# Editing a minibinder against a Bacteroidota HPt domain-containing protein

The starting design was an 86-residue minibinder set against a largely helical surface of an HPt domain-containing protein from unclassified Bacteroidota. All structures and binding outcomes here were predicted, and none was measured.

Target: METETKHINLSYLSQISGGSKDFELEMMQMFIDQIPDAITNLGIAVDSKDWDRVRAISHKAKSSVGIFGMNEIKDNLFFIEKNAKELSNLDEIKTVFDKTKKLIDEAMEELKNQINS

Starting design: SRERREQWAEALEPQLFESLEAAKAEKDPKKRRELVQYTYIILLAIGALKGFPLGAGDDDKDFDDIDNMTPEEFDQFVRDKLRQFQ

Computed backbone of the complex, before any changes:
């Protein structure tokens, strides 16, 4: 039974798993375990205006969300990464980060629902 | 378990190289980009299963340029990353 998802798309994960539910659950759990620290550290870097650290953390987070088809979150992380690298639109990075953190929290709940269903 | 994760990582390597070769052979730019993204997702999954944090490794170099890599650059990138995960 599929649950409604707004922020995740599990098609890549399903393809690479070959139908192995245990594999899919393990990948989702690893993300759930790792992403909160990454997002906390990104927030600290944004608030400190440490743009090289913002670039590095958002880059790694962008890759991580790609596995789970989190396309809007991926696009937002790309915006943050690109502008931190180019030192452009710096006053918008905090706003986009705040939006992105909220979307990630919602995506995390979607993943947790998948694990518990 | 660690044994199960290693088994899954080993099972993904044929899929990785099959997808990589498909991406190198694909002539339609849109389909090739989709194959590149899919190959990259498999690579990230292998890294995670081998104990690297999702999106980690010596990956800040040229990671942003995956969509702009030539087929040869992407092939080398994938092989270098896989070796780092060993």

The binder's first helix lay against target D22, F23 and E26. Its second covered a largely hydrophobic patch that included target Y12, I16, M27 and I67. The following loop reached target M30, F31, Q34 and S64, and the third helix formed a salt bridge with target K62. Each step edited the running best and was compared with it.

## A to L at position 48, D to K at position 59

Binder A48, in the second helix, grazed target M27 and M30, while loop residue D59 brushed target H59 and K60. Predicted affinity was essentially unchanged, and the edits were dropped. L48 packed against both methionines and K59 made no lasting contact, so a gain may have offset a loss.

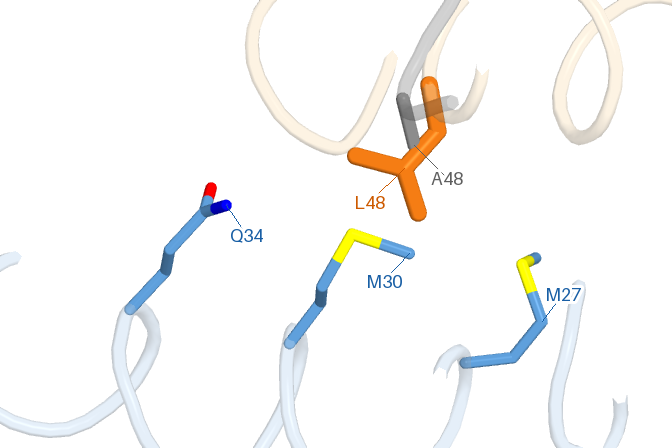
A to L at position 48 near target M27, M30 and Q34, with the old side chain gray, the new one orange and target residues blue. In every panel, a dashed line is a polar contact in that particular model; the discussion ignores those that don't recur across predictions.

## L to Y at position 54

Binder L54, in the loop, packed against target M30 and F31, with backbone hydrogen bonds to Q34 and S64. The predicted effect was neutral, and leucine stayed. Y54 instead rested on target S63 and bonded to it through the backbone, an arrangement that apparently served about as well.

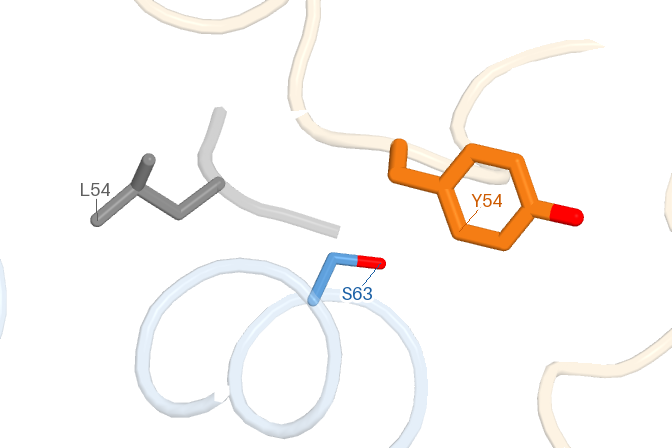
L to Y at position 54 near target S63, with the old binder laid onto the new pose.

## A to M at position 45

Binder A45, in the second helix, only just reached target I16, M27 and I67. The edit was predicted to strengthen binding greatly and gave a new running best. M45 packed against target L13, I16, F23 and M27, its long, flexible side chain probably filling a hydrophobic hollow that alanine had left empty. The binder's loop also gained backbone hydrogen bonds to target H59 and S63.

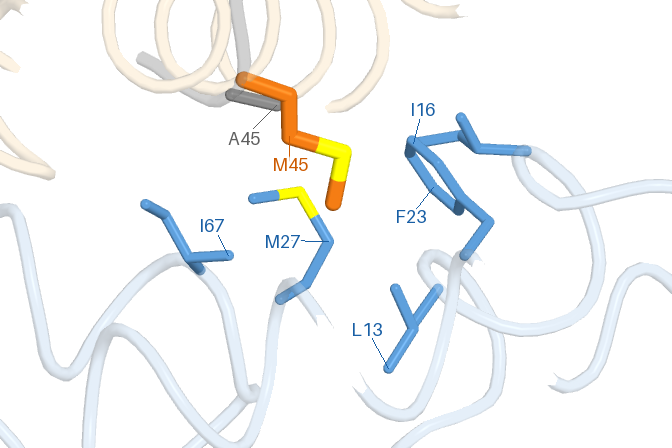
A to M at position 45 among target L13, I16, F23, M27 and I67.

## Q to R at position 37, I to V at position 41

In the binder's second helix, Q37 skimmed target Y12 and K74, and I41 packed against Y12 and I67. Predicted affinity was higher, and both edits were carried forward. R37 stayed peripheral, while V41 added target I16 to its contacts. The smaller side chain may have seated the helix better, although neither edit was tested alone.

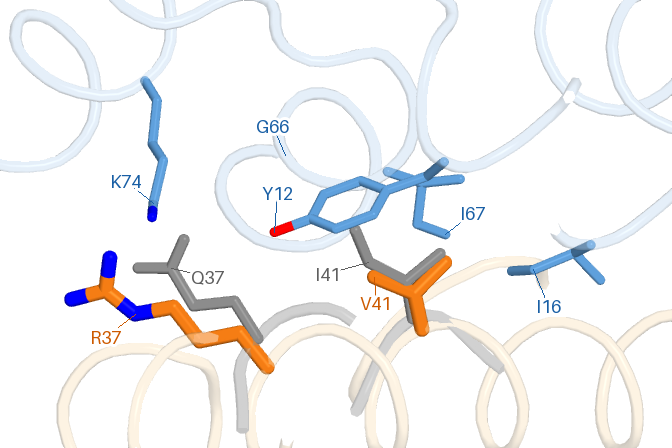
Q to R at position 37 and I to V at position 41 near target Y12, I16, G66, I67 and K74.

## L to I at position 49, F to M at position 63

Binder L49, in the second helix, rested on target M27, and F63, in the third, lay against target S63, G66 and K74. The predicted effect was strongly negative, so neither edit was kept. I49 shifted to target F23, and M63 held no stable contact. A flat ring may suit the surface around target G66, which has no side chain.

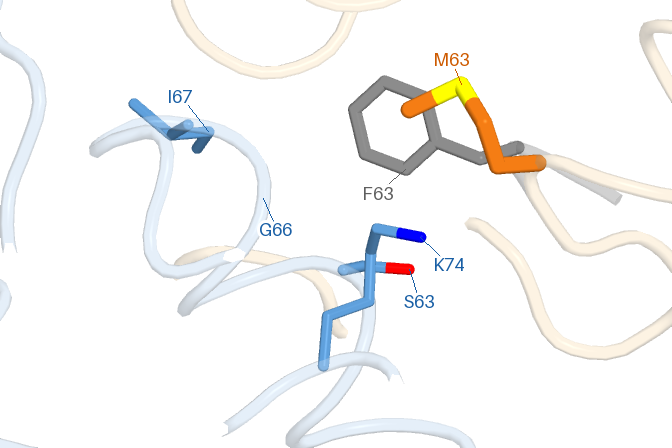
F to M at position 63 near target S63, G66, I67 and K74.

## A to R at position 48, D to E at position 60

Binder A48 lightly touched target M30, and loop residue D60 made a backbone hydrogen bond to target H59. The pair was expected to hurt substantially and was discarded. R48 bonded to target Q34 and S64, while binder L54 lost its bonds to those residues and E60 barely reached H59. Arginine may have displaced the loop from its partners.

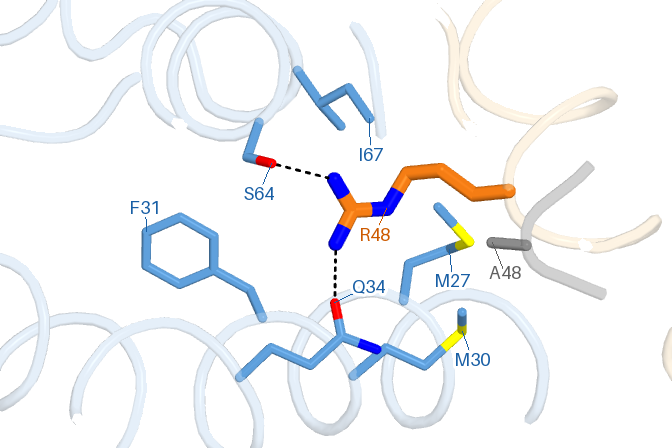
A to R at position 48 near target M30, F31, Q34, S64 and I67.

## R to F at position 4, Y to R at position 40

Binder R4, in the first helix, formed a salt bridge with target D22, and Y40, in the second, grazed target S63. Predicted affinity was much lower, and the running best stood. F4 packed against target D22, F23 and E26, binder W8 moved off D22 and E26, and R40 bonded to target S63. These contacts did not clearly explain the drop.

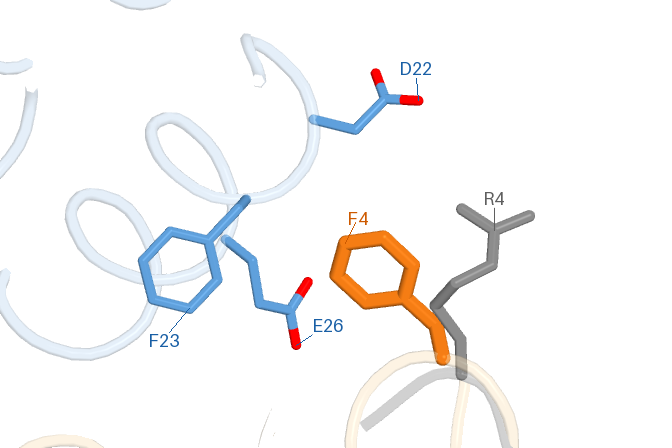
R to F at position 4 near target D22, F23 and E26.

## W to I at position 8, D to W at position 62

Binder W8, in the first helix, covered target D22, F23 and E26. Loop residue D62 hydrogen-bonded to target H59 and paired with target K62, despite the like charge of E81 nearby. The edits were predicted to weaken binding sharply and were set aside. I8 no longer reached D22, and W62 lay on target K62 and K74. Losing either the broad ring or the salt bridge could have been responsible.

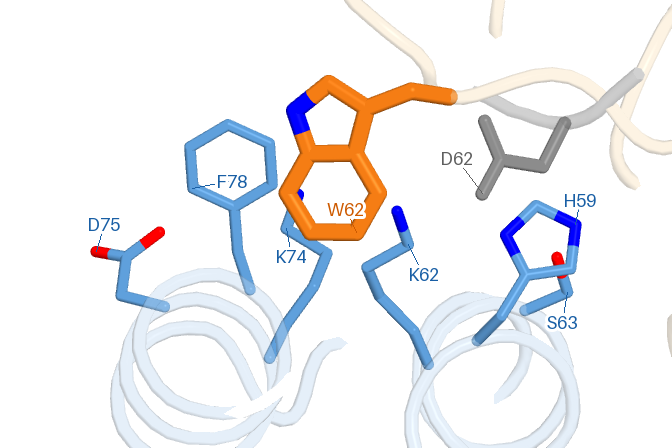
D to W at position 62 near target H59, K62, S63, K74 and F78.

## I to L at position 42, F to S at position 63

Binder I42, in the second helix, packed against target I16, and F63 against target S63, G66 and K74. A large negative effect was predicted, and both edits were dropped. L42 still met I16, but S63 of the binder merely brushed target H59. This again suggested a role for the ring, though again alongside another edit.

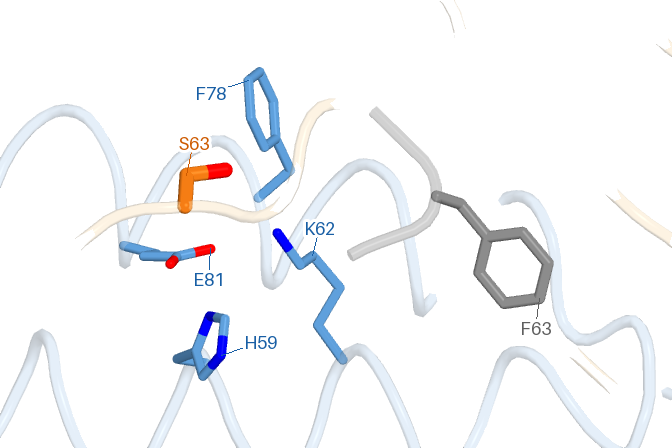
F to S at position 63 near target H59, K62, F78 and E81, with the old binder laid onto the new pose.

## D to L at position 60

Binder D60 held target H59 through its backbone. Predicted affinity fell, and aspartate was retained. L60 preserved that bond and added packing on H59, but binder D59 lost a salt bridge to target R55. An acidic residue may better position the loop on this basic surface.

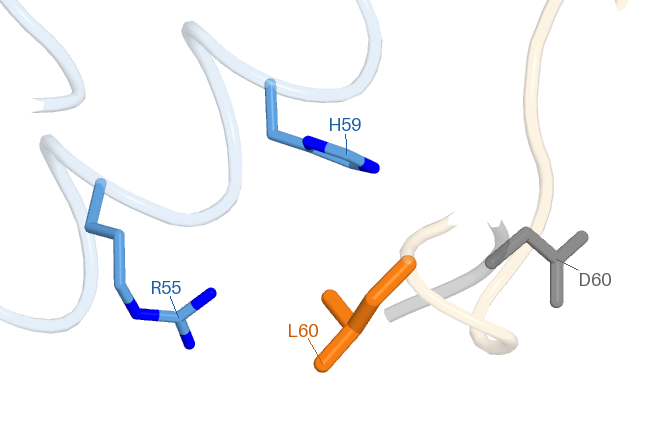
D to L at position 60 near target R55 and H59.

## R to L at position 5, D to Y at position 62

Binder R5, in the first helix, paired with target E26 and packed against M30, while D62 engaged target H59 and K62. These edits were expected to hurt greatly and were not kept. L5 still touched E26 and M30, but Y62 had no persistent partner. Both edits removed salt bridges, a plausible cause of the decline.

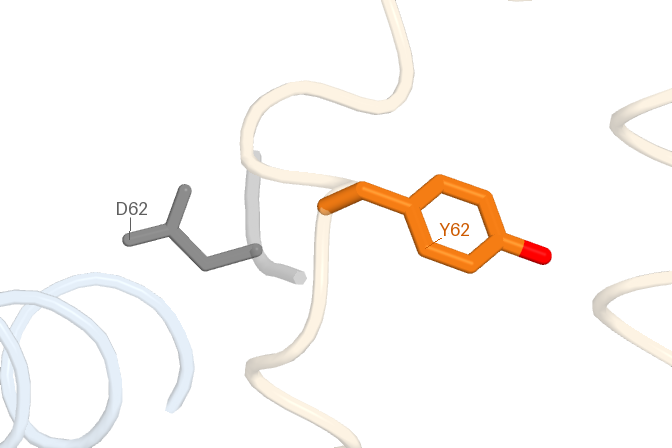
D to Y at position 62, with the old binder laid onto the new pose and no target residue close enough to draw.

## P to H at position 53, K to P at position 61

In the binder's loop, P53 packed against target K60, and K61 had no regular contact. The predicted effect was positive, making this the running best. H53 kept the K60 contact and hydrogen-bonded to target Q34 and S64, which proline's side chain cannot do. P61 made no steady contact but may have stiffened the loop, so either edit could have contributed.

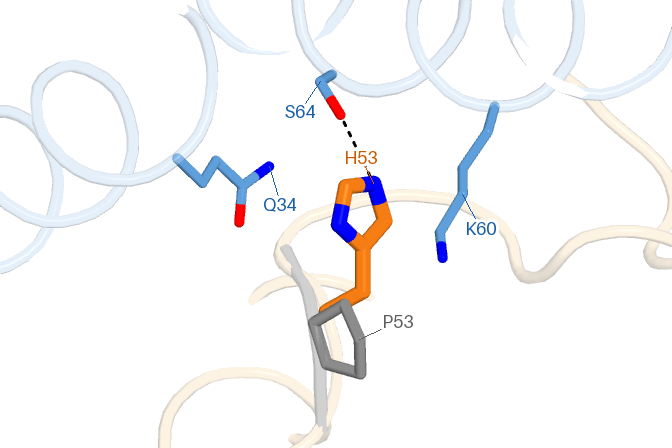
P to H at position 53 near target Q34, K60 and S64.

## H to A at position 53, L to E at position 54

Binder H53 and L54 both bonded to target Q34 and S64, and L54 also packed against target M30, F31, I67 and F68. Predicted affinity was far lower, and the pair was discarded. A53 lost contact, and E54 touched only target K60. Alanine lacks histidine's polar groups, and a charged side chain probably suited the hydrophobic pocket poorly.

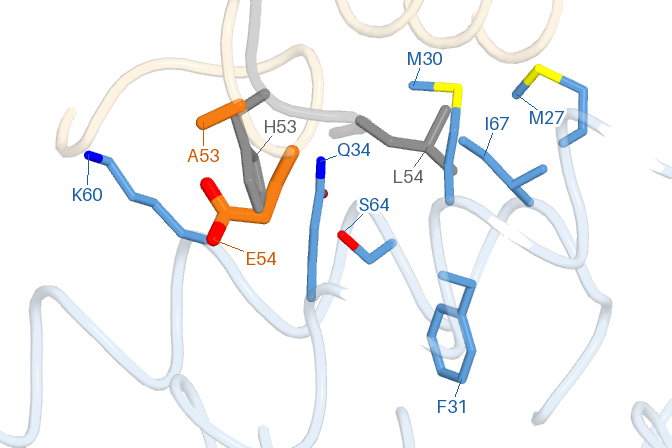
H to A at position 53 and L to E at position 54 near target M30, F31, Q34, K60, S64 and I67.

## Y to E at position 40, I to V at position 42

Binder Y40 skimmed target S63, and I42 rested on target I16. The edits were predicted to weaken binding and were dropped. E40 made no lasting contact, while V42 still met I16. Binder H53 lost its bond to target S64 and L54 lost some packing, suggesting an indirect disturbance of the loop.

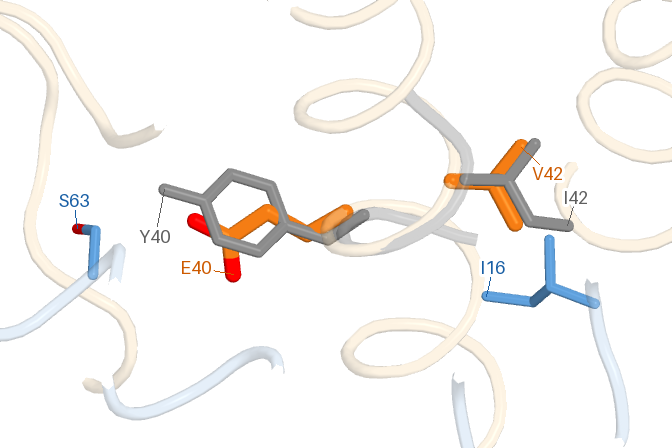
Y to E at position 40 and I to V at position 42 near target I16 and S63.

## D to I at position 62

Binder D62 packed against target H59 and K62 and formed a salt bridge with the latter. The predicted effect was large and negative, so aspartate stayed. I62 had no stable target contact. This lone edit suggested that the acid mattered, consistent with the earlier tryptophan and tyrosine variants.

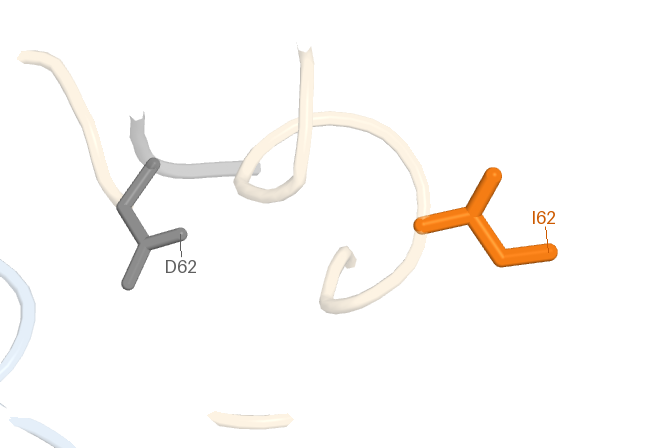
D to I at position 62, with the old binder laid onto the new pose and no target residue close enough to draw.

## Y to L at position 38, D to N at position 65

Binder Y38, in the second helix, covered target Y12, Q15 and I16, and D65, in the third, grazed target H59. Predicted affinity hardly moved, and the running best remained. L38 retained only I16, and N65 stayed marginal. Tyrosine's wider reach appeared dispensable.

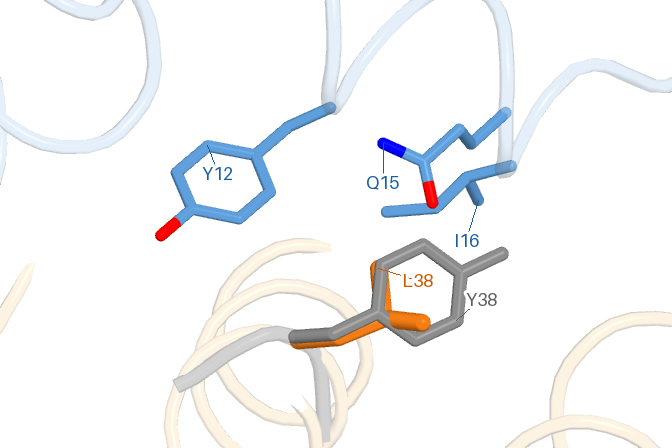
Y to L at position 38 near target Y12, Q15 and I16.

## V to Y at position 41, D to L at position 64

Binder V41 sat against target Y12, I16 and I67, and D64, in the third helix, paired with target K62. The combination was expected to hurt and was not kept. Y41 exchanged I16 for target G66, while L64 lost the salt bridge. Added bulk, lost charge or both may have been the cause.

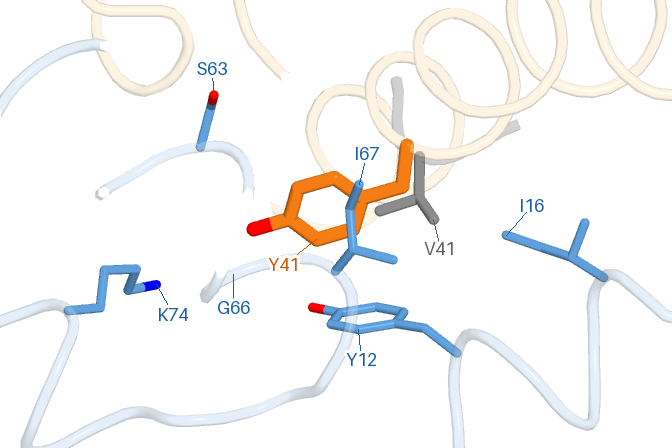
V to Y at position 41 near target Y12, I16, G66 and I67.

## R to W at position 4, R to H at position 5

Binder R4 now barely reached target D22, while R5 paired with target E26 and touched M30. The predicted effect was negligible, and both arginines stayed. W4 packed against target D22, F23 and E26, and H5 hydrogen-bonded to E26 while retaining M30. An aromatic residue at position 4 thus seemed tolerable, and a hydrogen bond may have stood in for the salt bridge.

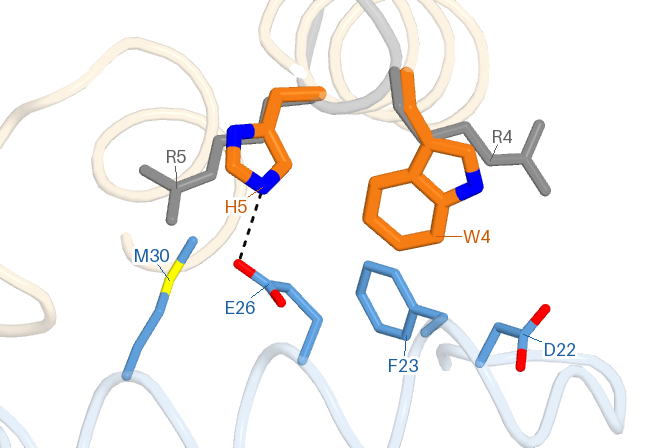
R to W at position 4 and R to H at position 5 near target D22, F23, E26 and M30.

## D to E at position 65

Binder D65 only brushed target H59. Predicted affinity was about the same, and the edit was not adopted. E65 was equally peripheral, as expected of a conservative change at the rim.

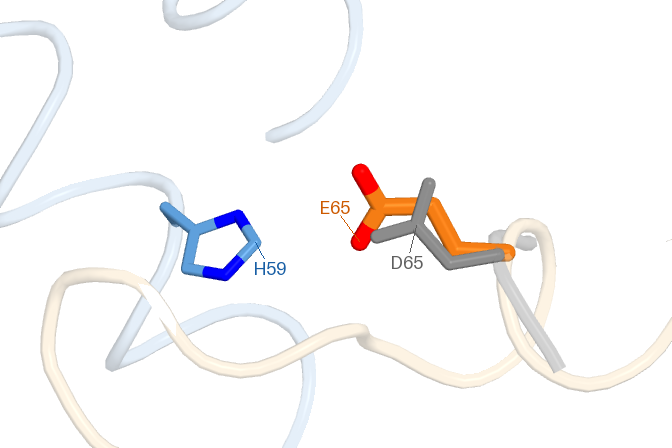
D to E at position 65 near target H59.

## The overall best design and what the target favors

The best design carried R37, V41, M45, H53 and P61. Its interface was modelled with confidence, and its predicted affinity was far higher than that of the start.

Final design: SRERREQWAEALEPQLFESLEAAKAEKDPKKRRELVRYTYVILLMIGALKGFHLGAGDDDPDFDDIDNMTPEEFDQFVRDKLRQFQ

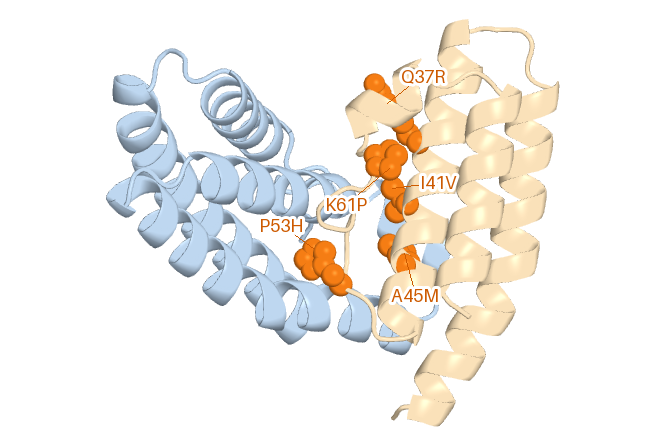
The final complex, with the target pale blue, the binder pale orange and side chains that differ from the start as orange spheres.

The predictions favored a hydrophobic center flanked by polar anchors. The clearest gain came from methionine at binder position 45, against target L13, I16, F23 and M27. The clearest requirement was aspartate at binder position 62, beside target H59 and K62. Aspartate was also preferred to leucine at position 60.

Paired edits gave less certain support for a small hydrophobic residue at binder position 41, a hydrogen-bonding side chain at 53, aromatic rings at 8 and 63, and an acid at 64. Leucine at binder position 54 occupied the pocket at target M30 and F31, though tyrosine was tolerated in the starting design. Binder positions 38 and 65 appeared permissive.

The predictions argued against hydrophobic replacements for the binder's acids at 60 and 62 and, more tentatively, against charged residues at 40, 48 and 54. New contacts alone did not ensure higher predicted affinity, particularly when the binder's loop lost its existing ones.